The target is a bacterial RNase H type-1 domain-containing protein.

Target sequence: MKTVNIYIETTIKSPIVKDGKYASALVFTRSNGEEAYRVMSGEECESTYNRLTLIAIIKSLQKLKEQCHVVIHTDNAYIKNISEQGAPEKWRRSEWKKATGAEVQNKELWKMYLEEAEKHETEFRFCASNDYQGLLREELT

Starting nanobody, numbered sequentially along the chain: QLQLVESGGGLVQAGGSMRLSCAASRNITRYAMGWHRQAPGKQRELVAKILAKRTYYADSVKGRFTISRDNTKNTVYLQMNSLKVEDTAVYYCAALSPRTGEEYWGQGTQVTVSS

Structure prediction before any mutation:
């Protein structure tokens, strides 16, 4: 099973709503140690930090043609922590309602995330910075 | 259309050093840049590659060759130290777009290492 490292960058880093962009680098290591790369980007009007992060993850996972061990590197601690705590799976079991009865924010994106992530062995790593950050920020301009 | 032009090749004694340059016609920040070489009668092989802050070297050149880039000058370098006769080849600069998969190649520069 191949290991794929996915690095995420977004134009929004705070809890604001505005037009935003995302970029990701998908990095595969070949048997000889050489890295192979894909880069992708996109945008969403009236988006948020959490939405752009989820969209980038979903779109990156959709590029994978086979089951992989996927390591998602993000500076979005909320997305990492919520995913690792199993909250999306619990929300699915409770028909996407919080204990208060309120709807889960970004429910449709979390549904898509689960559909894609469950095709793979997926894990998260928090990274405030990474070696691809400059490349990804150039992609966002 | 990204154009790549190599320079800096020539004749050098074994044990010597040489620096190759690759001038690109536009900004290279988004590209994976690399040096390949082809000796007479052999397949072209990857020598070194750089993308962002990540580098890769073929085992045959590790510790002797260093790839670097200057994005403000749209230039990639290959510093070759402790040269061996086996390093004799035509050296090509290459660029790969990780977004589109498009590859661009220079025309090559000859490096000849004499004993």
């Amino acid at each position: 099973m191949k290991t794929v490292n996915i690095y995420i960058e977004t134009t929004i880093k705070s809890p604001i709503v505005k037009d935003g962009k995302y970029a990701s680098a998908l990095v595969f290591t070949r048997s000889n140690g050489e890295e192979a790369y894909r880069v992708m980007s996109g945008e969403e009007c009236e988006s948020t930090y959490n939405r752009l992060t989820l969209i980038a993850i979903i779109k990156s996972l959709q590029k994978l043609k086979e089951q992989c061990h996927v390591v998602i590197h993000t500076d979005n601690a909320y997305i990492k922590n919520i995913s690792e705590q199993g909250a999306p799976e619990k929300w699915r079991r409770s028909e996407w309602k919080k204990a208060t009865g309120a709807e889960v924010q970004n429910k449709e994106l979390w549904k898509m995330y689960l559909e894609e992530a469950e095709k793979h062995e997926t894990e998260f790593r928090f990274c405030a910075s990474n070696d691809y950050q400059g490349l990804l920020r150039e992609e966002l301009t | 259309q990204l154009q790549l032009v190599e320079s800096g090749g020539g004749l050098v004694q074994a044990g010597g050093s040489m620096r190759l340059s690759c001038a690109a016609s536009r900004n290279i920040t988004r590209y994976a840049m690399g040096w390949h070489r082809q000796a007479p009668g052999k397949q072209r092989e990857l020598v070194a590659k750089i993308l962002a802050k990540r580098t890769y070297y073929a085992d045959s050149v590790k510790g002797r060759f260093t790839i670097s880039r200057d994005n403000t000058k749209n230039t990639v370098y290959l510093q070759m130290n402790s040269l061996k006769v086996e390093d004799t080849a035509v050296y090509y600069c290459a660029a790969l777009s990780p977004r589109t998969g498009e590859e661009y190649w220079g025309q090559g520069t000859q490096v000849t290492v004499s004993s």

Every structure and every change in binding described here is a prediction, with no measurement behind it.

What does Lys49→Asn + Arg54→Val do to the starting nanobody?

Computed binding goes down sharply, so the starting design remains the incumbent, the best so far and the basis for the next round. In its CDR2, Lys49 forms a salt bridge with target Glu34 and a hydrogen bond to the backbone of Glu35, while Arg54 pairs with target Glu35 and Asp131. The variant cannot be placed reliably. Removing positive charge from this acidic patch is a likely cause, though the two mutations cannot be judged separately.

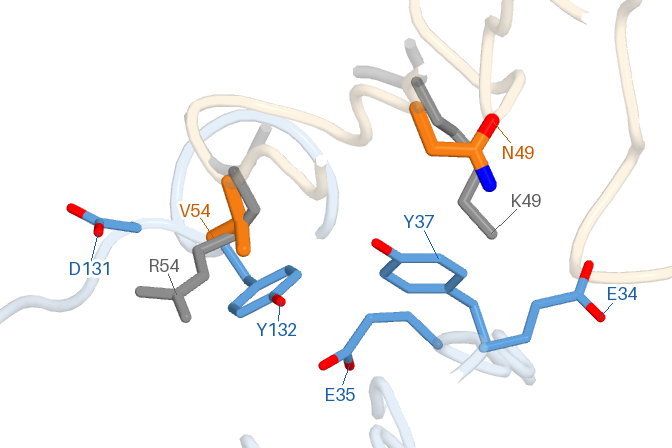
Lys49→Asn + Arg54→Val near target Glu34, Glu35 and Asp131, with old side chains in gray, new ones in orange and target residues in blue. Dashes in these pictures mark polar contacts in a single prediction; some don't hold up in repeat predictions, and the text doesn't count them.

How does Arg30→Glu + Ala52→Ile fare?

The modelled interface deteriorates badly, and no dependable binding geometry emerges. Binder Arg30 lies against target Glu138 and hydrogen-bonds to its backbone, while Ala52 touches target Tyr132. Glutamate may be repelled by Glu138, and the branched isoleucine may crowd its site.

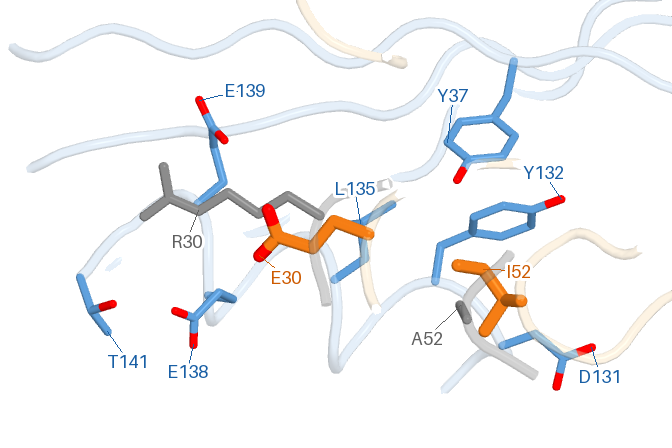
Arg30→Glu + Ala52→Ile beside target Tyr132, Glu138 and Glu139.

What follows from Pro98→Leu + Arg99→Ser in CDR3?

Computed binding goes far down, and the incumbent stays. Its Pro98 rests on the target strand at Tyr37, Arg38 and Val39, with a backbone-to-backbone hydrogen bond to Val39, and its Arg99 forms a salt bridge with target Glu139. With the variant's placement uncertain, this round cannot say which change matters more.

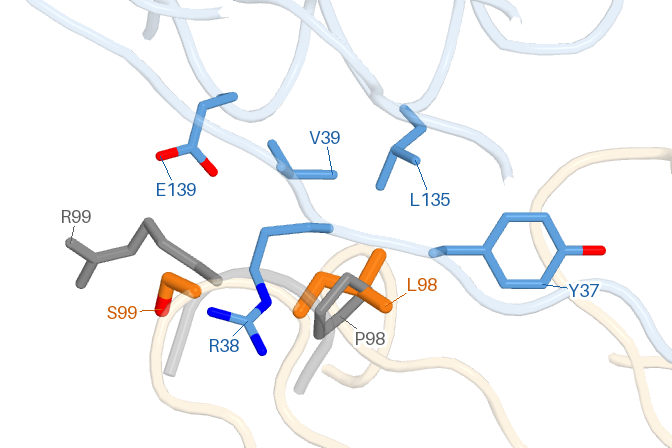
Pro98→Leu + Arg99→Ser with target Tyr37, Arg38, Val39 and Glu139.

And Tyr56→Ser?

The modelled interface deteriorates, so tyrosine is retained. Its ring covers target Gly33 and Glu34, whereas serine makes no lasting contact. Binder Lys49 also loses its packing and salt bridge with Glu34, which suggests that the ring supports the neighbouring charge pair.

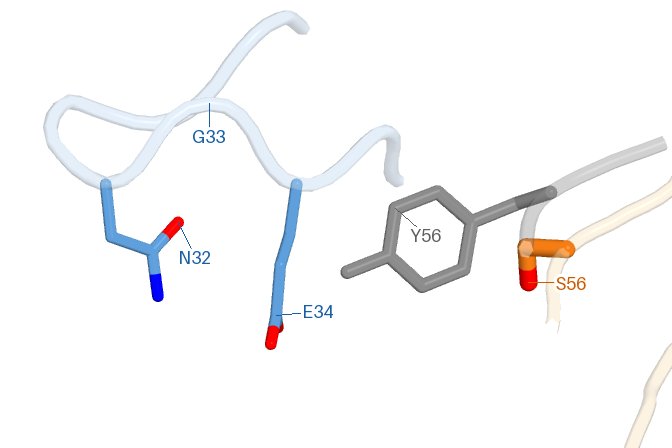
Tyr56→Ser next to target Asn32, Gly33 and Glu34.

What happens with Arg30→Trp + Lys49→His?

Computed binding goes down, and neither mutation is kept. The nanobody shifts, with Trp30 lying on target Gly134 and Leu135 and hydrogen-bonding to Tyr37 and Glu138. His49 keeps the bond to the backbone of target Glu35 but lacks the salt bridge to Glu34. Binder Leu51 and Leu96 gain contacts on the target strand, while binder Thr29 and Arg54 lose packing. The new contacts apparently do not make up for those given away.

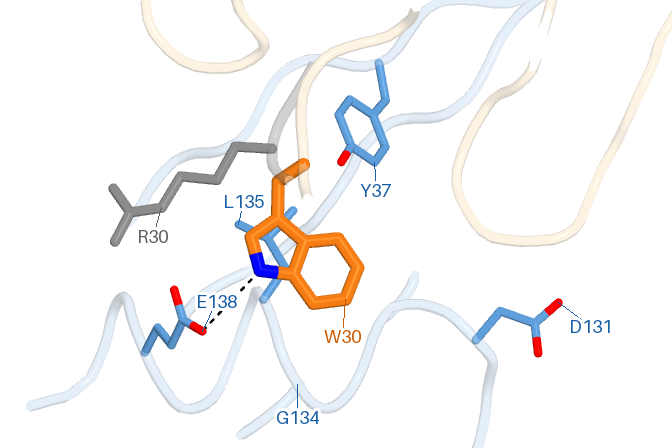
Arg30→Trp near target Tyr37, Gly134, Leu135 and Glu138, with the old binder laid onto the new pose.

What does Arg99→Ser do alone?

Computed binding is essentially unchanged, and the incumbent keeps its arginine. Serine trades the salt bridge to target Glu139 for contact with target Val39. That bridge therefore seems dispensable, pointing to Pro98→Leu as the damaging half of the earlier pair.

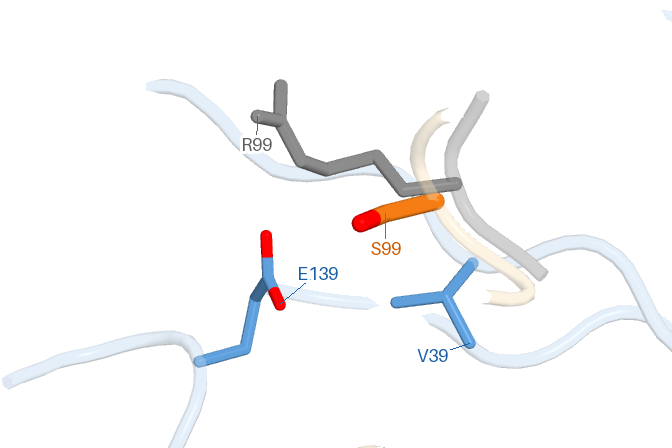
Arg99→Ser with target Val39 and Glu139.

How about Pro98→Met?

The modelled interface deteriorates severely. Proline's fit against target Tyr37, Arg38 and Val39 gives way to a complex with no trustworthy arrangement. Methionine and leucine are both hydrophobic, so that property alone seems insufficient. Proline's compact ring restricts the backbone and probably shapes CDR3 for its hydrogen bond to Val39.

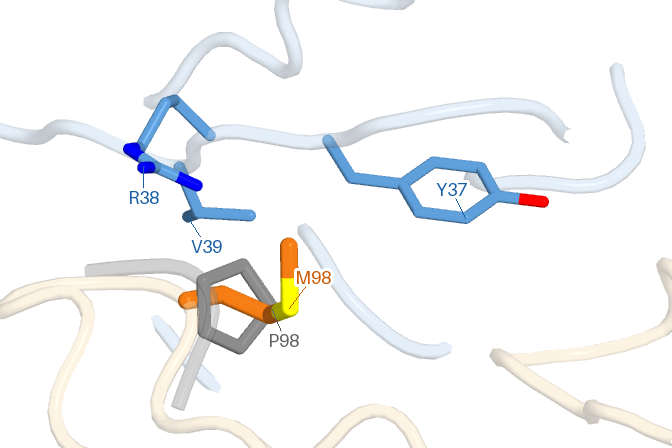
Pro98→Met against target Tyr37, Arg38 and Val39.

Where does Leu51→His + Arg99→Gly lead?

Computed binding goes down steeply, with no reliable placement, and the starting design still stands. Binder Leu51 sits on target Tyr37 and Leu135, a hydrophobic patch that probably suits polar histidine poorly. Position 99 can give up its salt bridge to target Glu139, as serine shows, but glycine could also loosen CDR3, so either mutation may contribute.

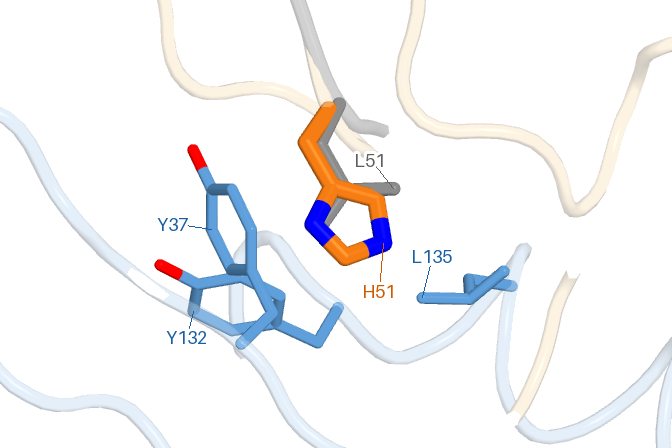
Leu51→His among target Tyr37, Tyr132 and Leu135, with the variant laid onto the earlier design's pose.

What is the effect of Thr29→Ile in CDR1?

Computed binding goes up, and this variant becomes the incumbent. Both side chains lean on Glu138 in the target helix, so the contacts alone do not explain the gain. Isoleucine may offer a better nonpolar surface to the carbon stem of that glutamate.

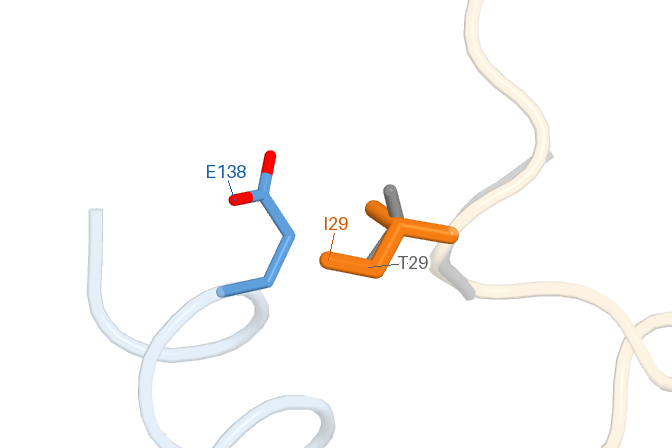
Thr29→Ile beside target Glu138.

What comes of Ser97→Arg + Gly101→Leu?

The modelled interface improves, and both mutations join Ile29 in the incumbent. Neither original CDR3 residue touches the target consistently. Now Arg97 forms a salt bridge with target Glu139, Leu101 rests against target Arg38, and binder Arg30 also reaches Glu139. Charge pairing and added packing could each help, and this round does not separate them.

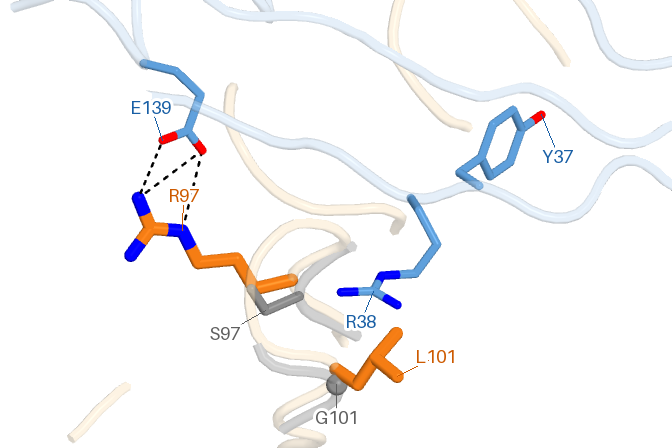
Ser97→Arg + Gly101→Leu with target Tyr37, Arg38 and Glu139.

How does Ile29→Arg + Ala52→Leu compare?

Computed binding goes down, so the pair is dropped. Arg29 lies on target Glu138 as isoleucine does, without forming a salt bridge. Where Ala52 only grazes target Asp131 and Tyr132, leucine spreads over Tyr132, Gly134 and Leu135. Binder Arg54 and Arg99 gain contacts too, though binder Lys53 leaves Asp131. The contacts give no clear explanation; losing isoleucine or adding bulk at 52 could be responsible.

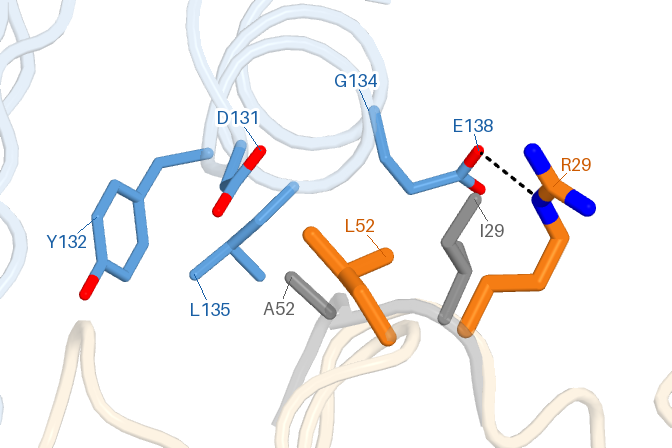
Ile29→Arg + Ala52→Leu near target Tyr132, Gly134, Leu135 and Glu138.

What does Arg97→Glu change?

The modelled interface deteriorates, and arginine stays. Glutamate loses the salt bridge to target Glu139 and finds no steady partner, plausibly because like charges repel. The effect extends further: binder Arg30 loses its salt bridge to target Glu138 and its contact with Glu139, and binder Pro98 comes off target Tyr37.

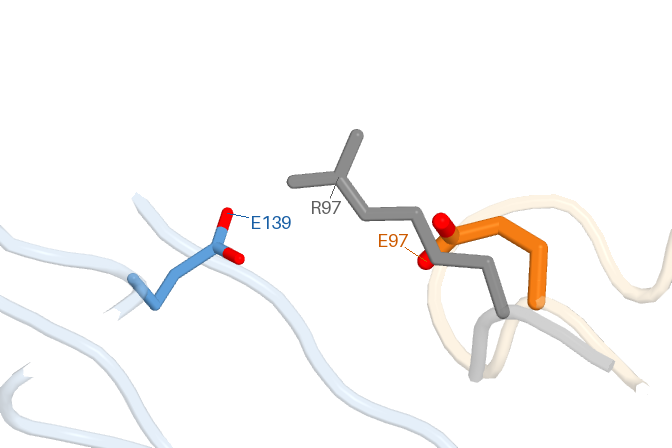
Arg97→Glu beside target Glu139.

And Ala32→Leu + Tyr56→Phe?

Computed binding goes up, and both mutations are carried forward. Leu32 in CDR1 reaches target Tyr37, where alanine has no stable contact. Phe56 covers target Gly33 and Glu34 just as tyrosine does, suggesting that the ring matters more than its hydroxyl. Elsewhere in the binder, Asn27 gains a hydrogen bond to target Glu138, Arg30 loses its bond to that residue's backbone, and Arg99 settles against target Glu139. The added hydrophobic packing is a plausible reason for the gain, but neither mutation is tested alone.

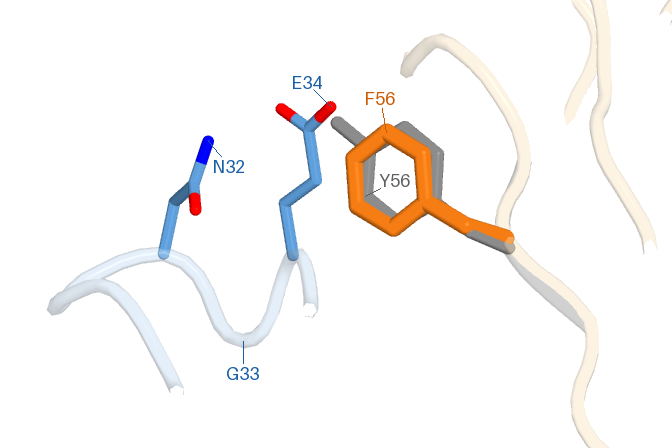
Tyr56→Phe next to target Asn32, Gly33 and Glu34.

How does the design respond to Asn27→Tyr + Arg97→Tyr?

Computed binding holds about level, leaving the incumbent in place. Tyr27 replaces a hydrogen bond to target Glu138 with packing, and Tyr97 replaces the salt bridge to target Glu139 with a hydrogen bond and packing. Among other adjustments, binder Arg30 forms its own salt bridge to Glu139 and regains its bond to the Glu138 backbone, which may compensate.

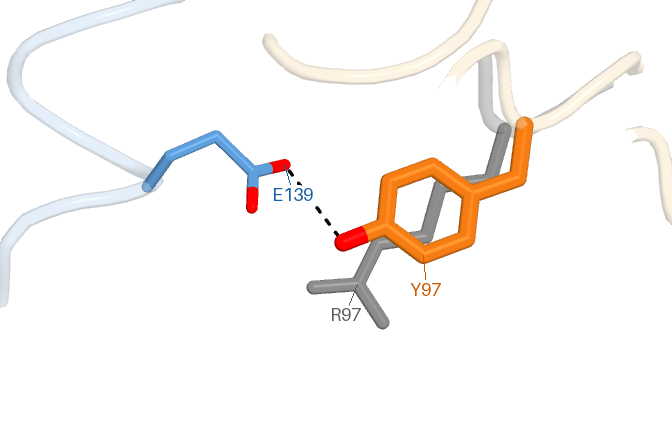
Arg97→Tyr with target Glu139.

What about Arg30→Gly?

The modelled interface deteriorates greatly, and the mutation is discarded. The incumbent's Arg30 lies across target Glu138 and Glu139 and forms a salt bridge with Glu138. Glycine merely brushes target Leu135, and the nanobody changes position. Together with the glutamate and tryptophan variants, this suggests that a long, positive side chain anchors CDR1 to the helix.

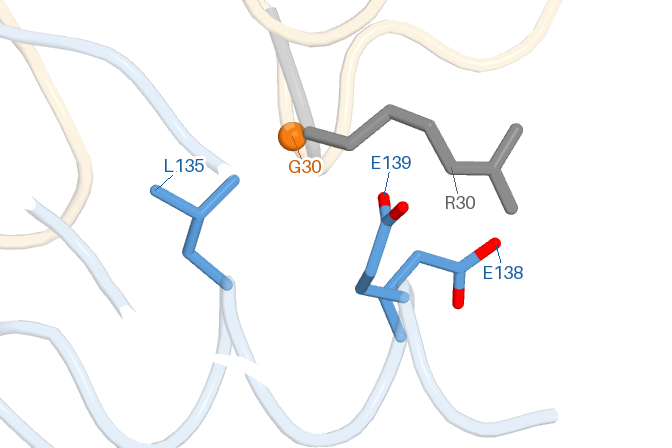
Arg30→Gly near target Leu135, Glu138 and Glu139.

Which design comes out best overall?

It carries Thr29→Ile + Ala32→Leu + Tyr56→Phe + Ser97→Arg + Gly101→Leu. Its computed binding is far above that of the starting nanobody, and its interface is predicted with confidence.

Final sequence: QLQLVESGGGLVQAGGSMRLSCAASRNIIRYLMGWHRQAPGKQRELVAKILAKRTFYADSVKGRFTISRDNTKNTVYLQMNSLKVEDTAVYYCAALRPRTLEEYWGQGTQVTVSS

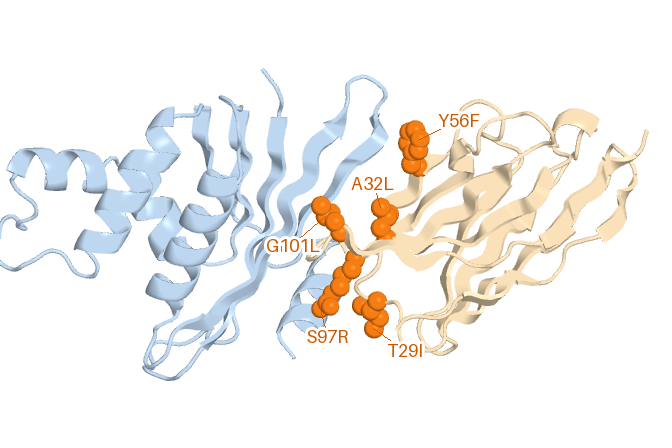
The final complex, with the target in pale blue, the binder in pale orange and side chains that differ from the start as orange spheres.

What does this target want from a binder?

The predictions favor positive side chains facing its acidic patches. Binder Arg30 meets target Glu138 and Glu139, while Lys49 and Arg54, tested only in paired mutations, meet target Glu34 and Glu35. Arginine also suits position 97, although tyrosine does about as well there when accompanied by Tyr27. The charge at 99 appears optional.

They also favor close nonpolar packing: binder Pro98 on the target strand around Val39, Leu32 and Leu51 on target Tyr37, Ile29 on target Glu138, Leu101 on target Arg38, and an aromatic ring at 56 over target Gly33 and Glu34. The support for each leucine comes from paired mutations.

In the binder, the predictions argue most directly against replacing Pro98, stripping the side chain from position 30, shrinking 56 to serine or putting an acid at 97. Paired mutations add caution about an acid at 30, histidine at 51 and extra bulk at 52.